Mutations in a minibinder against a viral NFACT RNA-binding domain protein

The target was an NFACT RNA-binding domain-containing protein from a viral metagenome.

Target sequence: MKMFTRYIPSIKDTIVYKKGRDAQDNFDLIDASKDNDIWFHIHGESSAHVVASIDDLKISLDKKQLRDIIKQGAVICKEQSSYKSSKNVPIVYTRIKNVEKSRPVGTVSIYDGKIIKI

Starting binder sequence: QLEVMERYYEVLEEFLETTTAKGEVREAQEKLLSLAAQGRFKEAADSAERFLASHGINFKVIPGQ

In silico complex, binder last:
Amino acid sequence: MKMFTRYIPSIKDTIVYKKGRDAQDNFDLIDASKDNDIWFHIHGESSAHVVASIDDLKISLDKKQLRDIIKQGAVICKEQSSYKSSKNVPIVYTRIKNVEKSRPVGTVSIYDGKIIKI
Amino acid sequence: QLEVMERYYEVLEEFLETTTAKGEVREAQEKLLSLAAQGRFKEAADSAERFLASHGINFKVIPGQ
């Protein structure tokens, strides 16, 4: 796994993001994540998985704070992909509790995926 | 692609167990298998996703490769 930290002014705190390095590492990342962490992927294309480790935060997040965390996670997901220079890249995200490991390794199924374009 | 199609079929089977719309689910399963047999895997996935969405189930398989 590769780790990224980002300071988010709206929460006055630093959020940890993690990226899988390959298909097995993407699965290990899911296993290491908590139910309310946020999972990110390029919509419709192969990419690394990214997770925002937010379940352990000791504060309740409002809608703006969550949006800011999601936007930064989507930026990291795009920057770590073949689409880093593209415009308007669709990023799918959902809570880890809605992500299920499937077959073959690296393949997941998701419920309630949402799209943010960056 | 066959494993992705199997996962969509499995989710349709799970929905079949809890819905009153059993005939519709069987038709969606038949369409999935027919498209997959023709090698039209993207169309098969899209068909299953749209069917599930029409019944309030937002579901997608994200292939690893």
């Amino acid at each position: 796994m590769k780790m990224f930290t980002r300071y988010i002014p709206s929460i006055k705190d630093t959020i940890v993001y993690k990226k899988g390095r390959d298909a097995q590492d993407n699965f290990d990342l899911i296993d290491a994540s908590k139910d309310n962490d946020i999972w990110f992927h390029i919509h419709g294309e192969s990419s690394a998985h990214v997770v925002a480790s937010i379940d352990d935060l000791k504060i309740s997040l409002d809608k703006k704070q969550l949006r800011d965390i999601i936007k930064q996670g989507a930026v990291i997901c795009k920057e770590q992909s073949s689409y880093k220079s593209s415009k308007n890249v669709p990023i799918v995200y959902t809570r880890i509790k809605n992500v299920e490991k499937s077959r073959p390794v690296g393949t997941v199924s998701i419920y309630d995926g949402k799209i943010i374009k960056i | 692609q066959l494993e992705v199609m199997e996962r969509y079929y499995e989710v349709l089977e799970e929905f079949l167990e809890t819905t009153t719309a059993k005939g519709e689910v069987r038709e969606a399963q038949e369409k999935l298998l027919s498209l997959a047999a023709q090698g039209r895997f993207k169309e098969a996935a899209d068909s299953a996703e749209r069917f599930l969405a029409s019944h309030g189930i937002n579901f997608k398989v994200i292939p690893g490769q």

Every structure and binding outcome here was predicted by computation, and none was measured.

Step 1 introduced E10P into the binder, and the mutation was computed to be unfavorable against the starting design. E10, in the binder's first helix, had formed a salt bridge with R103 in a target loop, whereas P10 made no lasting contact. Proline has no charge to pair with arginine and no amide hydrogen to support a helix, so either loss could have contributed. The starting design remained the incumbent, the best design so far.

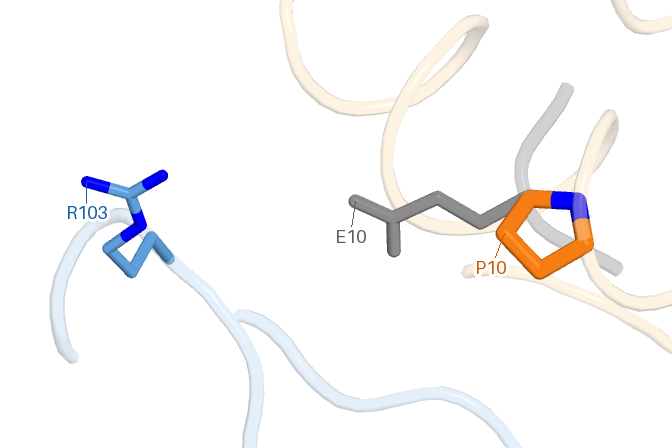
E10P beside target R103, with the old side chain in gray, the new one in orange and target residues in blue. Each close-up shows one of several predicted models, with close polar atoms joined by dashes; the text counts only contacts that most of the models share.

In step 2, F59R+I62V came out far behind in the prediction. Both positions lie in the binder's strand, which pairs with the target through backbone hydrogen bonds. F59 had rested against target S109 and Y111, while I62 had packed against target W39, H41, V108 and I110 and bonded to the V108 backbone. The variant could not be placed on the target with confidence. Trading an aromatic ring for a charge and shortening a hydrophobic anchor could each have weakened the packing, but their effects were not separated.

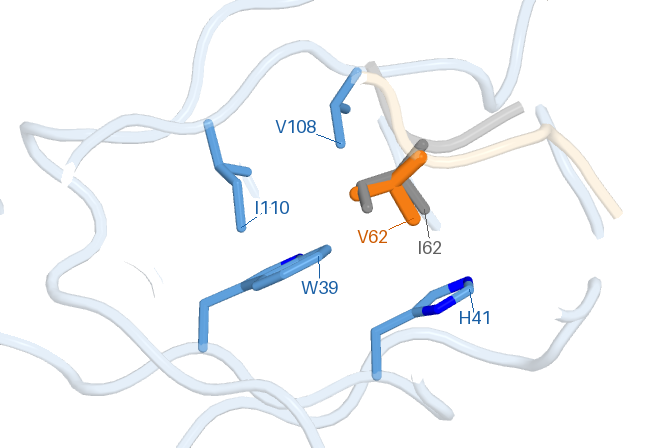
I62V with target W39, H41, V108 and I110.

Step 3, E6W+V11I, came out about level in the prediction, and the incumbent stayed. In the first helix, E6 had made a salt bridge with target R103, and W6 found no steady partner. Binder E3 also lost its packing against that arginine. I11 only grazed target Y111, as V11 had. The E6 bridge therefore seemed dispensable with E10 still present, although a compensating gain from V11I could not be excluded.

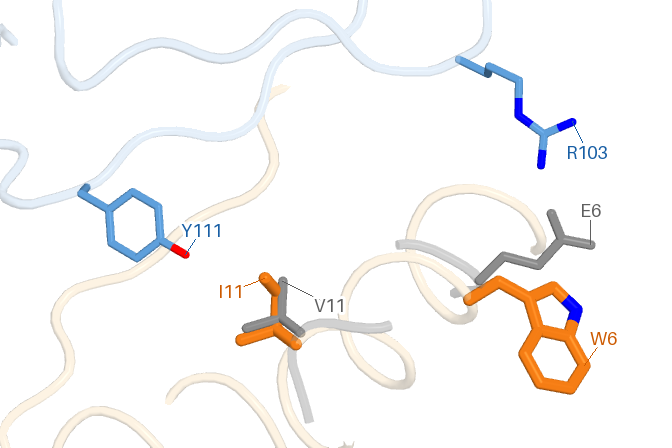
E6W+V11I with target R103 and Y111.

V11A+E14D+F59L, in step 4, was computed to be strongly unfavorable. V11 and E14 in the first helix had each brushed target Y111, and F59 in the strand had packed against Y111 and S109. No reliable binding mode emerged for the variant. All three replacements were smaller, so together they may have withdrawn too much surface from around the tyrosine. Leucine keeps the hydrophobicity of phenylalanine but lacks its flat face, though this step could not assign the loss to F59L alone.

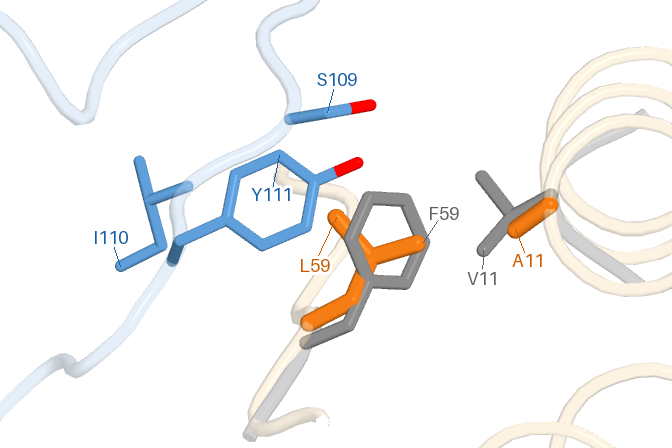
F59L and V11A with target S109, I110 and Y111.

Step 5 tested I62Y alone, which came out behind in the prediction. Y62 kept the backbone hydrogen bond to target V108 and the packing against W39, H41 and I110. It also reached target V92 and H43, forming a hydrogen bond with the latter, but its packing against V108 was gone. The new contacts did not bring a better result. A likely reading was that this partly aromatic, partly aliphatic patch fits a compact branched side chain better than a long ring with a polar tip.

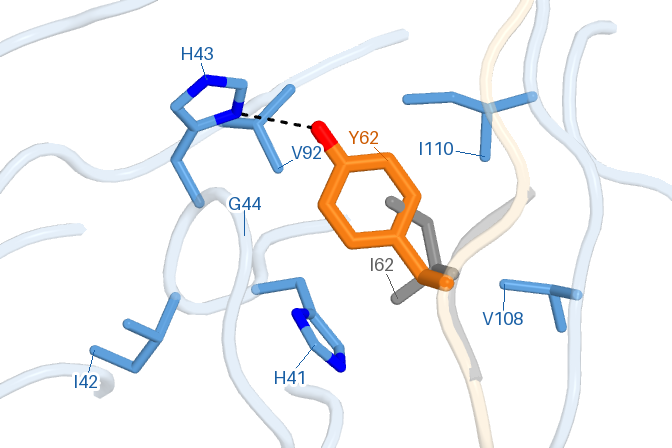
I62Y among target residues including H41, H43, V92, V108 and I110.

For step 6 the mutations were E14W+A48V, and the pair was computed to be favorable. E14 had lightly touched target Y111, while W14 had no persistent target contact. Position 48, in the binder's third helix, had none as either alanine or valine. The contacts did not explain the gain. Better packing within the binder was one possibility, and neither mutation could be credited separately. Both were carried forward in the new incumbent.

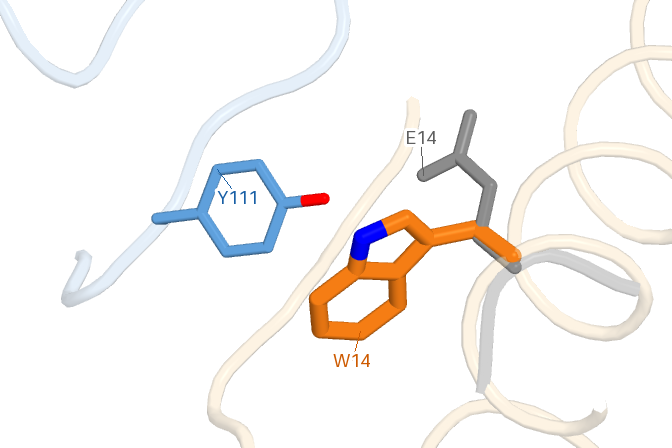
E14W near target Y111.

R7E+I62E followed in step 7 and came out far behind the incumbent in the prediction. R7, in the first helix, had formed a salt bridge with target E100 and a hydrogen bond with target S109, and I62 had anchored the strand. The variant's position on the target was uncertain. In the old arrangement, E7 would have faced a like charge and E62 would have pressed a carboxylate against a largely hydrophobic patch, so both were plausible causes.

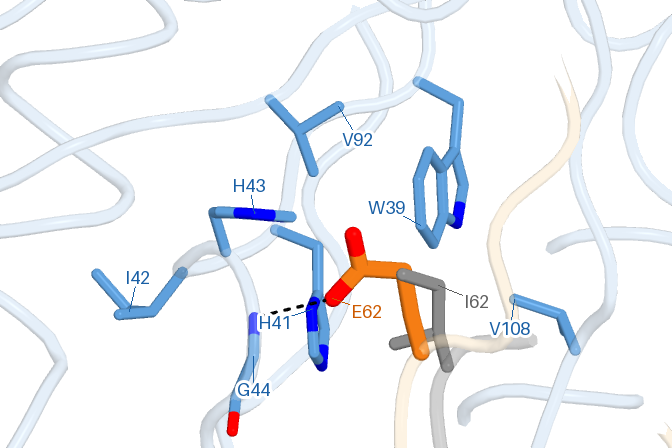
I62E among target residues including W39, H41, H43, V92 and V108.

In step 8, E6F+E10A+I62R was computed to be highly unfavorable. The first two mutations removed the helix glutamates that had paired with target R103. The third replaced the isoleucine lying against target W39, H41, V108 and I110 with a long, charged side chain. No dependable complex was predicted. The helix and the strand had probably both lost their hold, but the share of each mutation was unknown.

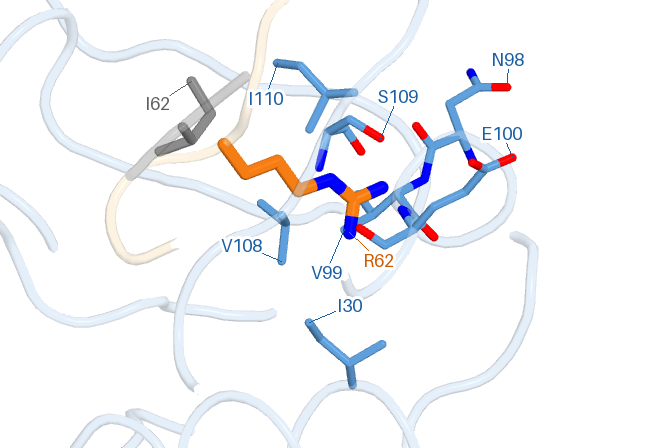
I62R, with the variant laid onto the earlier design's pose, among target residues including E100, V108, S109 and I110.

Step 9 combined E3R+K60R and came out behind in the prediction. Near the start of the first helix, R3 packed against target R103 and P104, as E3 had. In the strand, R60 kept the lysine's packing against target H43 and its backbone hydrogen bonding with I110, and added packing against I110. These contacts showed no obvious defect. A positive charge next to target R103 might have been repulsive, but that was an inference from chemistry, since E3R was not tested alone.

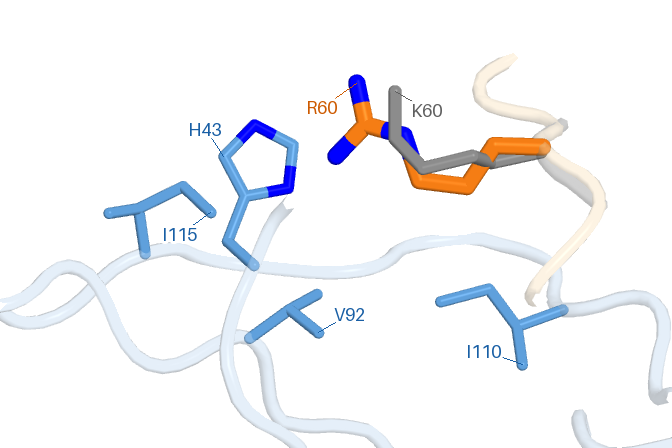
K60R with target H43, V92, I110 and I115.

The single mutation Q1M, in step 10, was computed to be favorable. Neither glutamine nor methionine at the binder's N-terminus made a steady contact with the target, so the interface offered no explanation. An indirect effect on the start of the first helix was conceivable. M1 joined W14 and V48 in the incumbent.

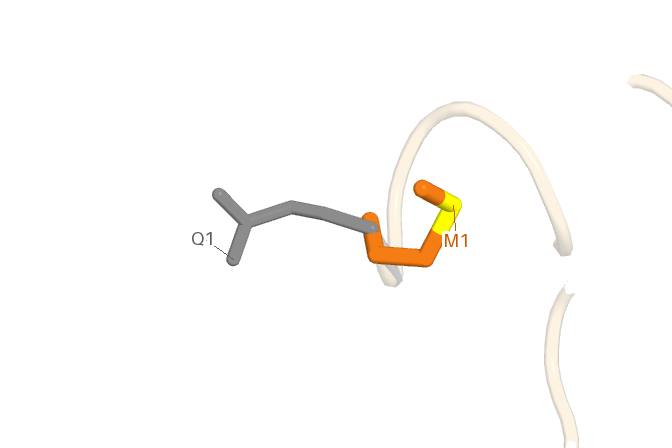
Q1M, with no target residue close enough to be drawn.

Step 11, G23S+H55F+K60R, was computed to be roughly neutral and was not kept. Positions 23 and 55, in the second and third helices, had no sustained target contact before or after. R60 again added packing against target I110 while preserving the H43 contact and the backbone pairing, and binder Q65 lost its contact with target S46. Arginine thus seemed tolerable at position 60. That pointed toward E3R as the liability in step 9, although the accompanying mutations left this uncertain.

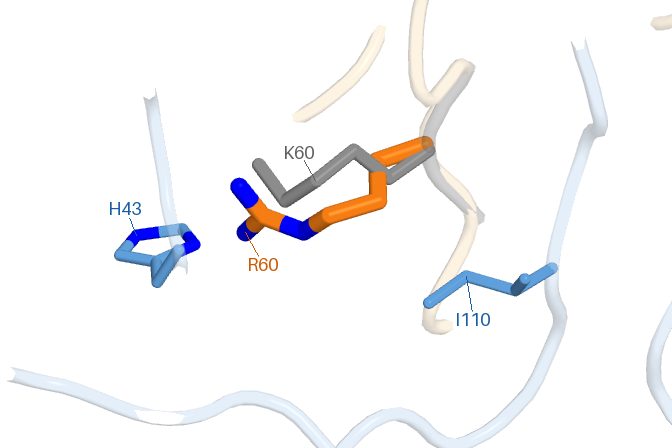
K60R with target H43 and I110.

With R40K in step 12, the design came out about even in the prediction. This binder loop position did not engage the target with either side chain, and the exchange conserved the positive charge, which fitted the lack of effect. The incumbent retained R40.

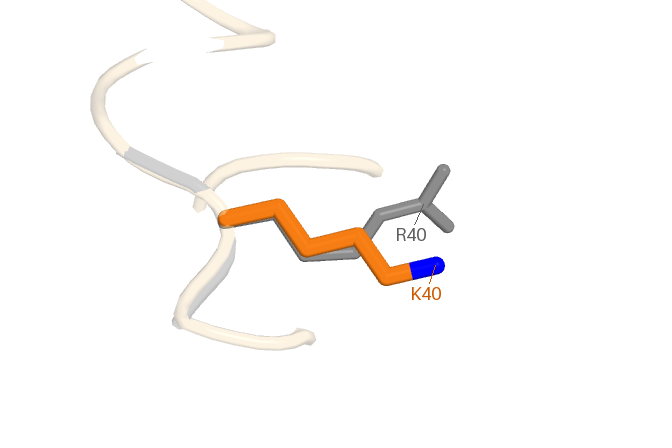
R40K, with no target residue near enough to be drawn.

Step 13 made R7D+F59W+K60Y, a set computed to be strongly unfavorable. D7 lost the arginine's salt bridge with target E100 and its hydrogen bond with S109, bonding instead to target S102. In the strand, W59 still lay against target S109 and Y111, and Y60 packed against H43 and I110 with the backbone pairing intact. Elsewhere, binder E3 lost its contact with target P104, and binder I62 its packing against V108. Charge reversal at position 7 was a natural suspect, in line with step 7, but the bulkier rings could also have shifted the strand.

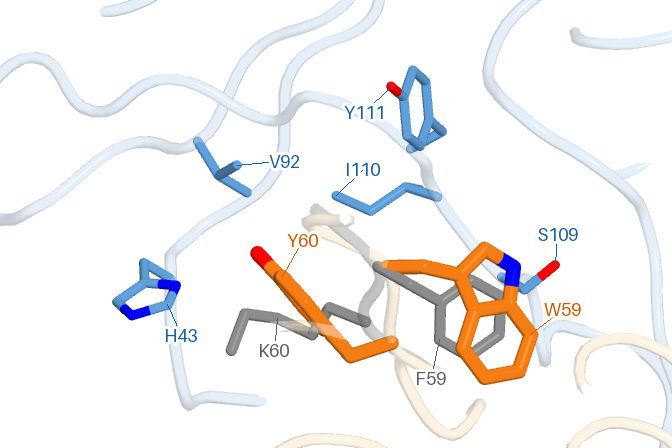
K60Y and F59W with target H43, V92, S109, I110 and Y111.

In step 14, E10D came out behind in the prediction. Aspartate kept the negative charge, yet the salt bridge with target R103 disappeared. Binder E3 formed a bridge to R103 instead, binder R7 gained packing against target S109, and binder Q65 traded its contact with target S46 for a hydrogen bond to the S47 backbone. These adjustments did not make up the difference. Taken with E10P, the result suggested that position 10 needs the reach of glutamate as well as its charge, though both replacements also suit a helix less well.

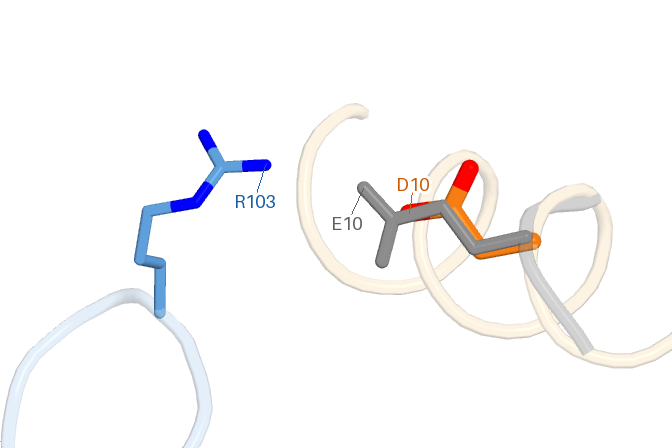
E10D beside target R103.

E13Q+W14E+Q29M, in step 15, came out ahead in the prediction. Position 13 in the first helix and position 29 in the second had no steady target contact in either form. W14E restored the original glutamate and its glancing contact with target Y111, which seemed too slight to explain the gain. The three mutations entered the incumbent together, with no way to credit any one. The reversion did show that a higher-ranked design could do without the tryptophan from step 6.

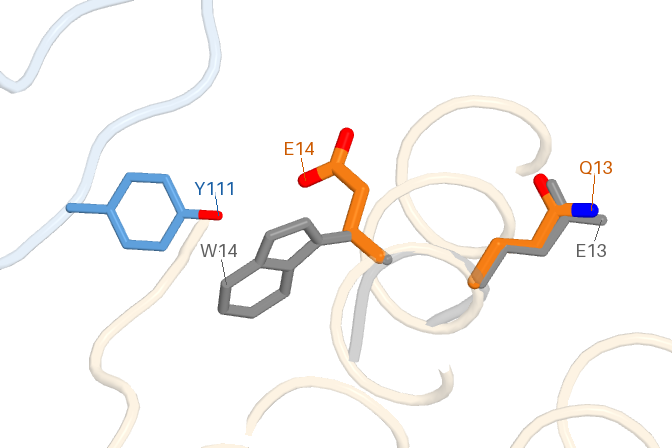
W14E and E13Q with target Y111.

Step 16 introduced R7S+V61D and was computed to be unfavorable by a wide margin. R7 had linked the first helix to target E100 and S109, and V61 in the strand had lightly touched target T107, V108 and S109. The prediction gave no trustworthy placement for the variant. Serine is too short and uncharged to replace the arginine's salt bridge, and aspartate is a much poorer strand former than valine, so either could have mattered. Both mutations were discarded.

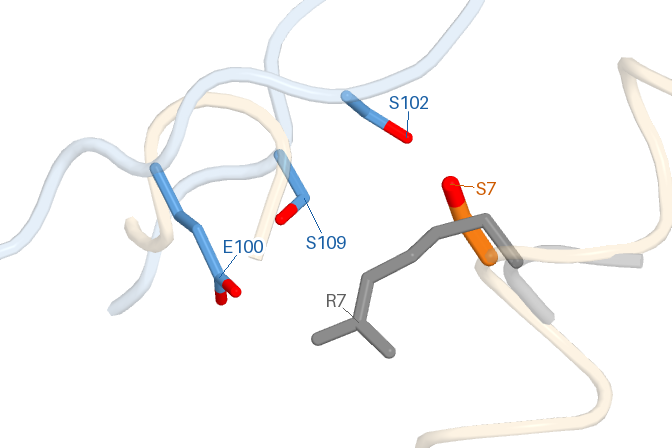
R7S, with the variant laid onto the earlier design's pose, near target E100, S102 and S109.

The best design overall was the incumbent from step 15, which differed from the start by Q1M+E13Q+Q29M+A48V. It came out far ahead of the starting design in the prediction, with a confidently modelled interface. Its main contacts matched the starting ones and no retained mutation steadily touched the target, so the predicted gain was presumably indirect.

Final binder sequence: MLEVMERYYEVLQEFLETTTAKGEVREAMEKLLSLAAQGRFKEAADSVERFLASHGINFKVIPGQ

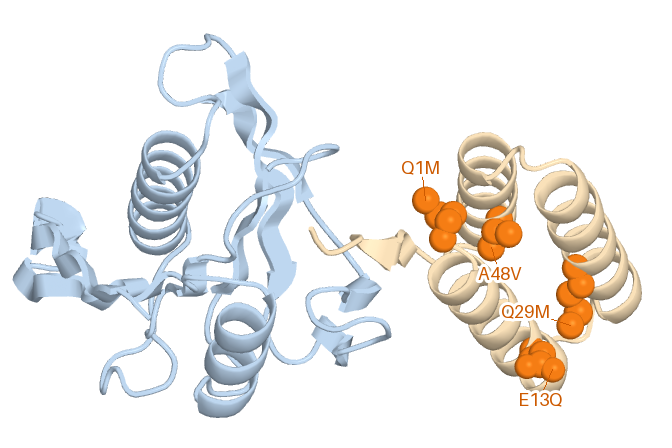
The whole final complex, with the target in pale blue, the binder in pale orange and the side chains that differ from the start as orange spheres.

For this target, the predictions favored a binder strand and adjoining loops held by backbone hydrogen bonds, from binder N58 to target D112, K60 to I110, I62 to V108 and G64 to T107. They favored a branched hydrophobic isoleucine at binder position 62, against target W39, H41, V108 and I110, and phenylalanine at 59, against target S109 and Y111, with binder I57 also covering Y111. Position 60 appeared to accept lysine or arginine beside target H43. On the first helix, they favored arginine at 7 for target E100 and S109, and glutamate at 10 for target R103, while the glutamate at 6 seemed less important.

The predictions argued against proline or aspartate at binder position 10 and tyrosine at 62, each unfavorable alone. With less certainty, because the mutations came in combinations, they also argued against a charged or shorter side chain at 62, replacing R7 or F59, aspartate at 61, and a positive charge at 3 beside target R103.